The target is an acylphosphatase from Tropicimonas, possibly a single domain of that protein.

Target sequence: MEWDVVKVRVHGRVQGVGYRAWCREEAAVRGLNGWVRNESDGSVTVLIAGPTSTVAEMARLLEHGPSAARVTEVESAHHSGKVAQGFRIEL

Starting nanobody (VHH) binder, numbered sequentially along the chain: QVQLVETGGGLVQAGGSLRLSCVASGGTISGYVVGWFRQAPGKERDFVAGISVRTGKTYYQDSVKGRFTISRDNAKNTVYLQMNSLKPEDTAVYYCKARDLGGDDGEPDPDVWGRGTLVTVSS

The predicted pose of the binder on its target:
């Protein structure tokens, strides 16, 4: 089983729309580790770690977000480094 | 602190069915997400299915969609994995894992693991 760690940057109307809480639940139900954070430029950054296929599915989900979000652009890249067990909303 | 025990594993012929139970004690899992994982000999532990106990939302790996169903019984503080149309490649030790989503922002949601239950599917 291949394991992947991907950092995703999500642009658009993505803050103040429940994006982080939605992301935490979707990641948790898929058994993923990582975190999600609002950025000062209005974007959201997500780190997701887990099985490659599950990370890929989560990344596709991030392109849409919760119903109140309007995603305009998503950037993703492989991330190196250890990821703590669990998922958190980062302050 | 929540503890998890898996039951229901065993030997079954291909095409058969088993129902696994993940019984929680030491606290309610009503705010948790519970997942099933499996580990075949010599392989890494793979995600199988997950459920939000609060909402009932489910997710399945592609290899088990249509064959496996995850469900909950809040009164019994238990999550089930119904496994139908079993194949030899489903042979593994099955673990349940619970993650409490009620934790504080800035802290990881810790995982709690069961000890596992062996499922063997013979051809």
């Amino acid at each position: 089983m291949e394991w992947d760690v991907v950092k995703v940057r999500v642009h658009g109307r993505v803050q103040g729309v429940g994006y982080r809480a939605w992301c935490r639940e979707e990641a948790a139900v898929r058994g993923l580790n990582g975190w999600v954070r609002n950025e000062s430029d209005g974007s959201v950054t997500v780190l997701i770690a887990g099985p490659t296929s599950t990370v890929a599915e989560m990344a596709r989900l991030l392109e849409h977000g919760p119903s109140a979000a309007r995603v305009t652009e998503v950037e993703s890249a492989h991330h190196s480094g250890k990821v703590a067990q669990g998922f958190r909303i980062e302050l | 602190q929540v503890q998890l025990v898996e039951t229901g594993g065993g030997l079954v012929q291909a095409g058969g069915s088993l129902r696994l139970s993940c019984v929680a004690s030491g606290g309610t899992i009503s705010g948790y997400v519970v997942g099933w994982f499996r580990q075949a000999p010599g392989k890494e532990r793979d995600f199988v299915a997950g459920i939000s106990v609060r909402t009932g939302k489910t997710y399945y790996q592609d290899s088990v969609k249509g064959r496996f169903t995850i469900s909950r019984d809040n009164a019994k503080n238990t999550v089930y994995l119904q496994m139908n149309s079993l194949k030899p490649e489903d042979t593994a030790v099955y673990y349940c894992k619970a993650r409490d989503l009620g934790g504080d922002d800035g802290e990881p949601d810790p995982d709690v693991w069961g000890r596992g239950t062996l499922v063997t599917v013979s051809s």

Every structure and change in binding described here comes from a computer model, and none has been measured.

## Variant 1: K57R

The mutation K57R, in the binder's CDR2, is predicted to leave binding about the same as in the parent, the best design so far, which here is the starting nanobody. Lys57 rests against Glu26 on a target helix and forms a salt bridge with it. Arginine keeps the bridge but brings its positive charge near the target's Arg30. Either basic side chain appears able to serve Glu26, and the parent keeps its lysine.

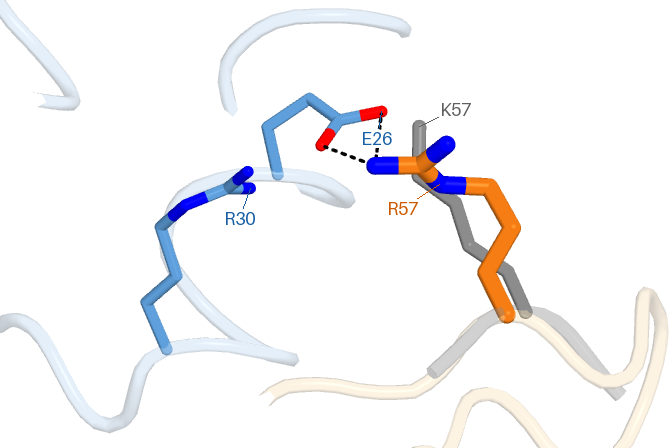
K57R beside the target's Glu26 and Arg30, with the old side chain in gray, the new one in orange and target residues in blue. Only one of the repeated predictions is pictured each time, with dashes for its possible hydrogen bonds; some don't hold up in repeat predictions, and the text doesn't count them.

## Variant 2: G106L

No real change in binding is predicted for G106L, in CDR3. The binder's Gly106 makes a main-chain hydrogen bond with the backbone of Ile89, on a target strand. Leucine gives up that bond and lies against the target's Leu91 instead. The new hydrophobic contact may roughly repay the lost bond, and the mutation is not kept.

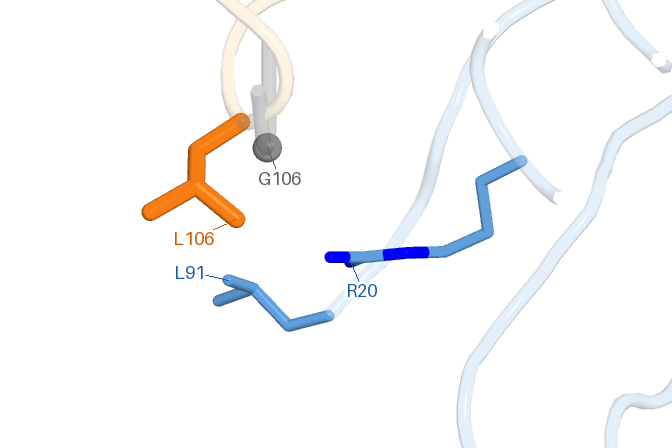
G106L with the target's Arg20 and Leu91, the old binder superimposed on the new pose.

## Variant 3: Y59D

Y59D, in CDR2, is predicted to impair binding severely. The binder's Tyr59 lies against the target's Arg30 and Glu57 and hydrogen-bonds to the latter. With aspartate, the model cannot place the binder reliably, so there are no new contacts to interpret. A likely cause is that a broad aromatic surface gives way to a short, negatively charged side chain near Glu57. Tyr59 stays.

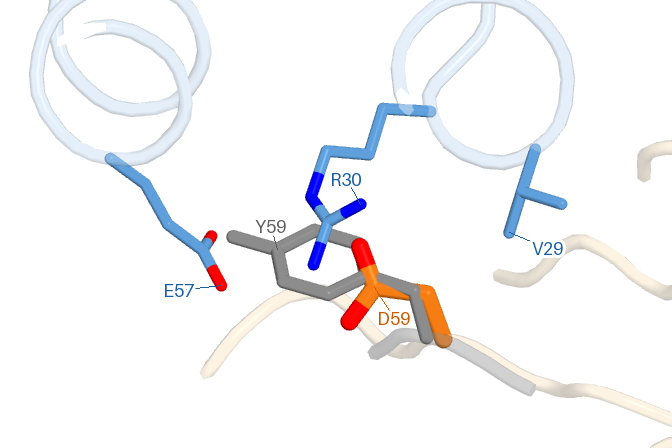
Y59D with the target's Val29, Arg30 and Glu57.

## Variant 4: L101E

With L101E, in CDR3, the prediction is that binding is greatly impaired. The binder's Leu101 hydrogen-bonds through its backbone to the target's Arg24 and leans against Glu25. The glutamate variant yields no trustworthy binding arrangement. Glutamate has the same backbone to offer, so the more plausible problem is its negative charge next to Glu25. The parent is unchanged.

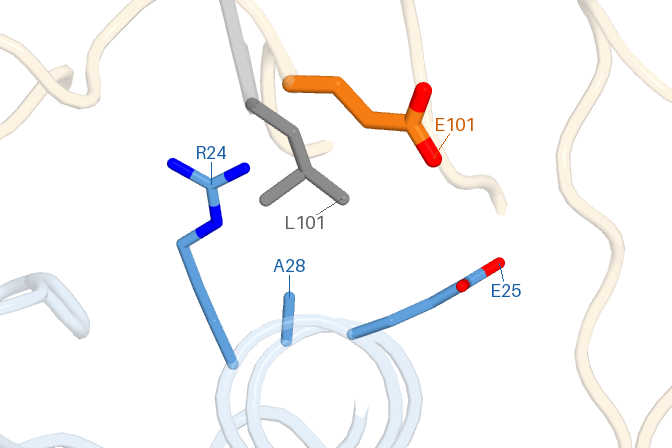
L101E with the target's Arg24, Glu25 and Ala28.

## Variant 5: P108F

Binding is predicted to be largely unaffected by P108F, also in CDR3. The binder's Pro108 touches the target's Arg88, whereas phenylalanine finds no consistent partner. The neighboring binder residue, Glu107, picks up a contact with the target's Leu91. The proline's contact seems dispensable, and a large ring brings no evident benefit, so the mutation is dropped.

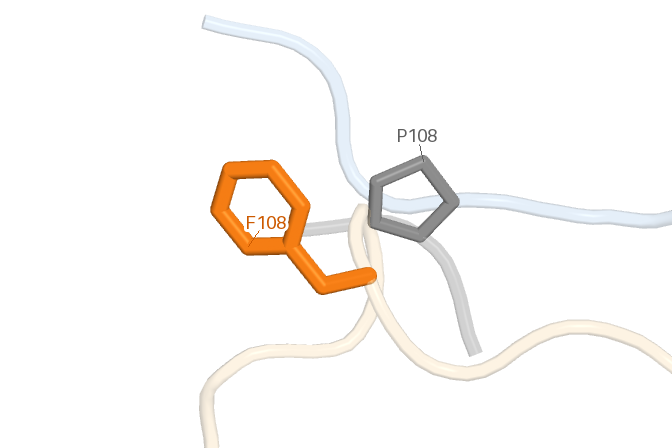
P108F with the old binder superimposed on the new pose and no target residue near enough to draw.

## Variant 6: Y59F

Y59F is predicted to improve binding. Without its hydroxyl, the binder's ring no longer hydrogen-bonds to the target's Glu57. It still meets Arg30 and now also sits against the target's Val29 and Thr54. This suggests that the site values nonpolar contact, with valine, the threonine methyl group and the hydrocarbon stem of arginine, above the hydrogen bond. The Phe59 variant becomes the parent.

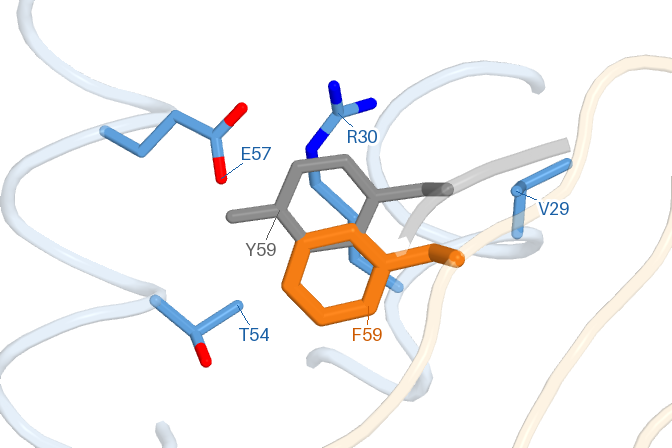
Y59F with the target's Val29, Arg30, Thr54 and Glu57.

## Variant 7: L101K

For L101K, predicted binding stays about level with the parent. The binder's Leu101 contacts the target's Arg24 and Glu25 and makes its backbone hydrogen bond to Arg24, while lysine only grazes Arg24. Elsewhere, the binder's Arg99 moves against Arg24 despite their shared charge, Lys57 loses its close fit with the target's Glu26, and Pro108 leaves the target's Arg88.

Since lysine is tolerated where glutamate is not, the earlier result probably reflects negative charge near Glu25 more than a strict need for leucine. Leu101 is retained.

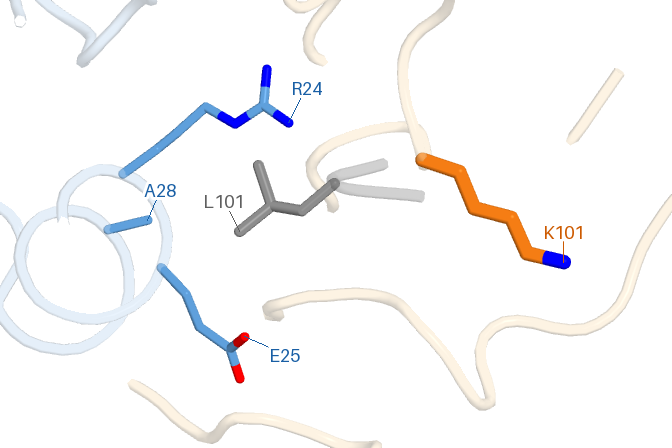
L101K with the target's Arg24, Glu25 and Ala28.

## Variant 8: E107G and P108A

Together, the CDR3 mutations E107G and P108A are predicted to improve binding. The binder's Glu107 only brushes the target's Arg88 and Ile89, and glycine in its place brushes Arg24. Alanine at 108 gives up the proline's contact with Arg88 and has no lasting partner.

These contacts do not explain the gain. Smaller, less restrictive residues may let the loop settle more favorably, but neither mutation is tested alone, so the credit belongs to the pair. Both are carried forward.

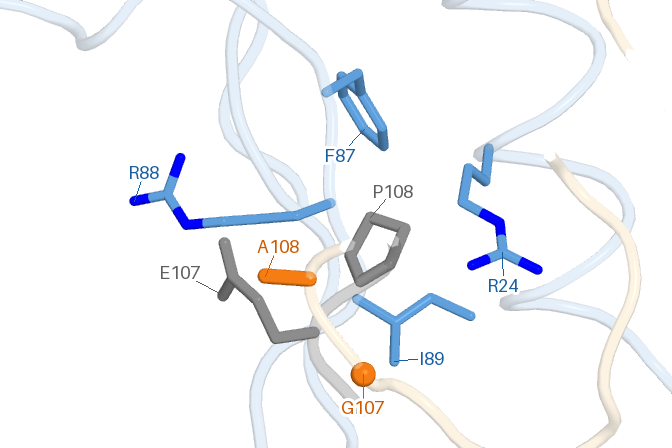
E107G and P108A with the target's Arg24, Phe87, Arg88 and Ile89.

## Variant 9: T55S

T55S, in CDR2, makes little difference to predicted binding. The binder's Thr55 has only a glancing contact with the target's Glu25, while serine hydrogen-bonds to it. Glu25 already has polar partners in the binder's Ser52 and Arg54, so another may add little. The parent keeps Thr55.

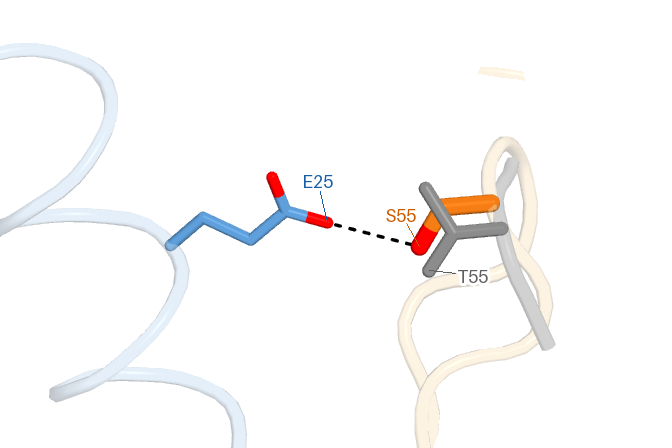
T55S with the target's Glu25.

## Variant 10: V33M and F59Y

Combining V33M in CDR1 with F59Y in CDR2 is predicted to impair binding sharply. The binder's Val33 fits against the target's Ala28 and Val29, whereas the longer methionine meets Glu25 and Val29. The ring at binder position 59 leaves the target's Arg30 and Thr54 and lies against Glu26 and Val29.

The binder as a whole moves. Its Ser52 and Arg54 lose their polar links to Glu25, and its framework Phe47 trades the target's Gly31 for Val29. New contacts from the binder's Phe37 to Arg30 and from its Asp46 to the target's Ser53 do not compensate. Methionine may be too long for this spot, but the return to tyrosine undoes an earlier gain, and the two effects cannot be separated. Neither mutation is kept.

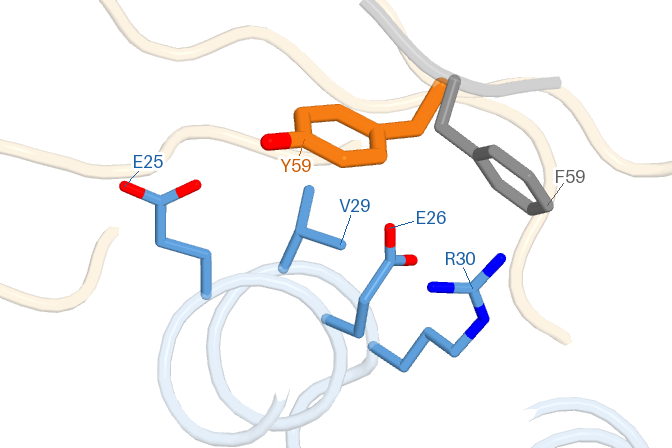
The F59Y mutation with the target's Glu25, Glu26, Val29 and Arg30, the old binder superimposed on the new pose.

## Variant 11: R54P

The model predicts that R54P, in CDR2, improves binding. The binder's Arg54 forms a salt bridge with the target's Glu25, and proline makes no persistent contact at all. The gains appear in CDR3, around the target's Arg24: the binder's Arg99 and Asp105 come to rest against it and the Gly103 backbone hydrogen-bonds to it, while Leu101 loses its close fit there.

The salt bridge is evidently expendable. Proline may stiffen CDR2, or losing the arginine may let the binder seat differently, but the contacts do not show how the effect reaches CDR3. This variant is the new parent.

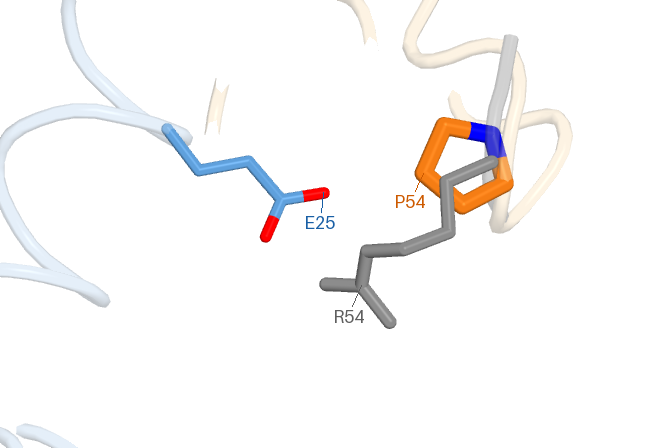
R54P with the target's Glu25.

## Variant 12: F59P

A large impairment of binding is predicted for F59P. Proline still touches the target's Val29 and Arg30 but does not reach Thr54, and the binder changes position. Its Phe47 leaves the target's Gly31 and its Arg99 leaves Arg24, while its Thr55 gains a hydrogen bond to Glu25 and its Lys97 one to the Gly31 backbone. Proline probably covers too little of the patch that an aromatic ring fills, and it may also distort the binder's backbone. Phe59 remains.

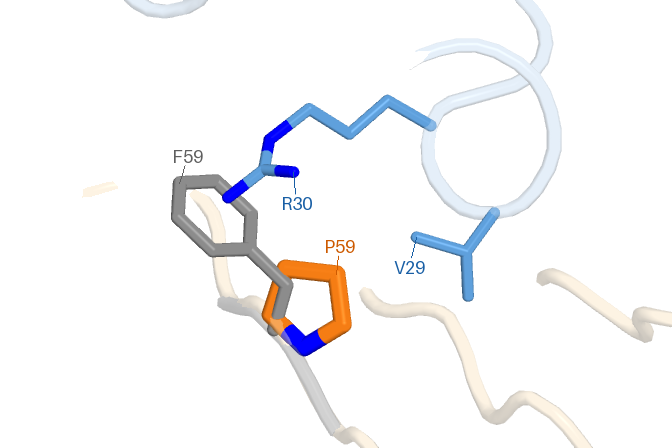
F59P with the target's Val29 and Arg30, the old binder superimposed on the new pose.

## Variant 13: D105L

D105L, in CDR3, is predicted to impair binding heavily. In the parent, the binder's Asp105 lies against the target's Arg24, Arg88 and Ile89, forming a salt bridge with Arg24 and a hydrogen bond to the Ile89 backbone. Leucine can make neither bond with its side chain and only skims Arg24, Ile89 and Leu91.

The binder's Arg99 and Gly103 also lose their hold on Arg24, and new contacts from its Ser52 and Thr55 to the target's Glu25 do not make up for this. The carboxylate appears to tie the target's helix and strand to CDR3, and it is retained.

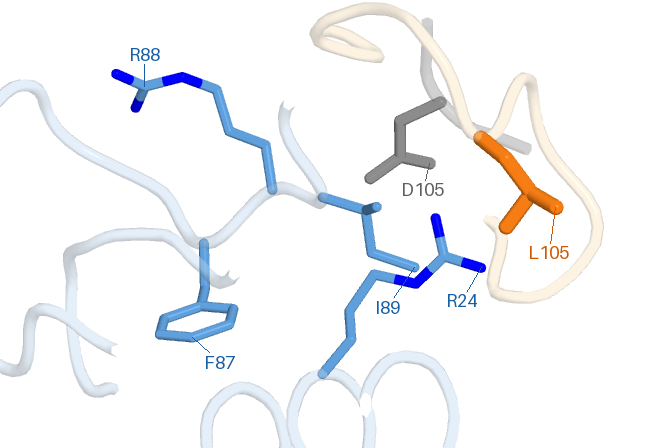
D105L with the target's Arg24, Phe87, Arg88 and Ile89.

## Variant 14: D104E

Next door, D104E is predicted to impair binding. The binder's Asp104 has no stable contact with the target, and glutamate makes only a faint one with Arg24. However, the binder's Asp105 loses its salt bridge and close fit with Arg24, and its Arg99 pulls away too. The binder's Ser52 and Thr55 again gain contacts with the target's Glu25. The longer side chain may compete for Arg24 or reshape the loop, disturbing its neighbors even though the charge is conserved. Asp104 stays.

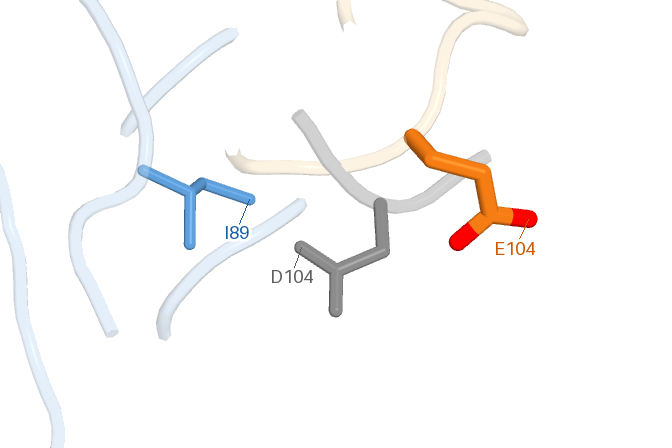
D104E with the target's Ile89.

## Variant 15: V33I

Predicted binding is strongly impaired by V33I, in CDR1. Isoleucine touches the same target residues as valine, Ala28 and Val29. The losses are elsewhere: the binder's Phe59 separates from Val29, and its Arg99 and Asp105 no longer sit against the target's Arg24. One added carbon may be enough to prop the binder off the helix, which would imply a very snug site. The parent keeps Val33.

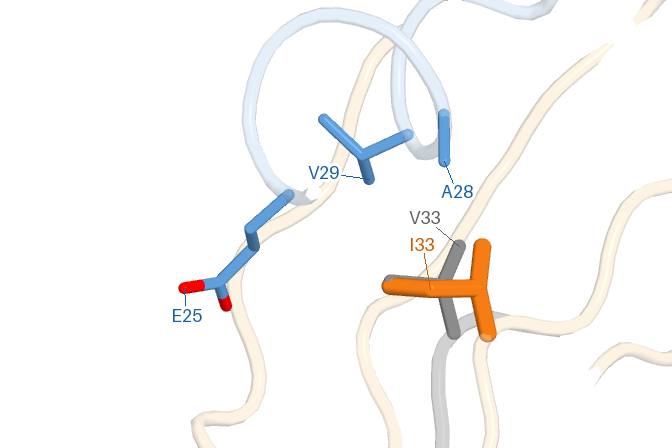
V33I with the target's Glu25, Ala28 and Val29.

## Variant 16: S52P

S52P, in CDR2, is predicted to impair binding by a wide margin. The binder's Ser52 hydrogen-bonds to the target's Glu25. Proline lies against Glu25 and Val29 without that bond, and the binder adopts a different orientation. The missing hydroxyl, the constrained backbone or both could be responsible. The mutation is discarded.

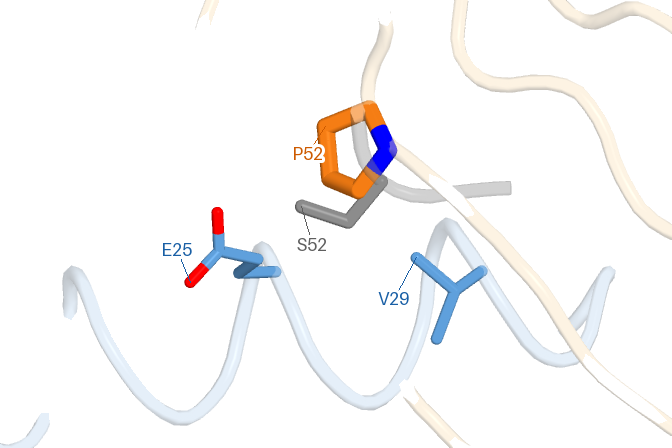
S52P with the target's Glu25 and Val29.

## The final design

The best design is variant 11, which carries R54P, Y59F, E107G and P108A. It is predicted to bind far better than the starting nanobody, and its interface is modelled with confidence.

Final sequence: QVQLVETGGGLVQAGGSLRLSCVASGGTISGYVVGWFRQAPGKERDFVAGISVPTGKTFYQDSVKGRFTISRDNAKNTVYLQMNSLKPEDTAVYYCKARDLGGDDGGADPDVWGRGTLVTVSS

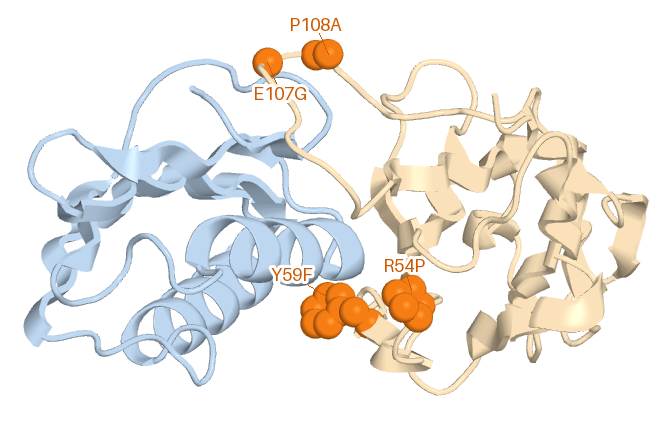
The whole final complex, with the target in pale blue, the binder in pale orange and the side chains that differ from the start as orange spheres.

## What the predictions favor

On the target helix, the predictions favor a close nonpolar fit around Ala28, Val29 and Arg30. Binder position 33 does best with valine, and longer side chains are best avoided. Position 59 wants an aromatic ring, phenylalanine over tyrosine, and fares badly with aspartate or proline. The binder's Phe47 also covers Arg30 and Gly31, though it is never varied.

The target's acidic Glu25 and Glu26 suit serine at binder position 52 and lysine or arginine at 57. Position 101 accepts leucine or lysine but not glutamate. More polar bonds to Glu25 are not necessarily better: serine at 55 adds one without benefit, and proline at 54 outperforms the salt-bridging arginine.

The target's Arg24 and the strand from Phe87 to Ile89 call for aspartate at binder position 105, supported by Arg99 and the backbones of Leu101 and Gly103. The predictions favor keeping aspartate at 104 and using the small glycine and alanine pair at 107 and 108, while larger hydrophobic residues at 106 or 108 bring no gain. Even conservative mutations deserve caution if they loosen the binder's hold on Arg24.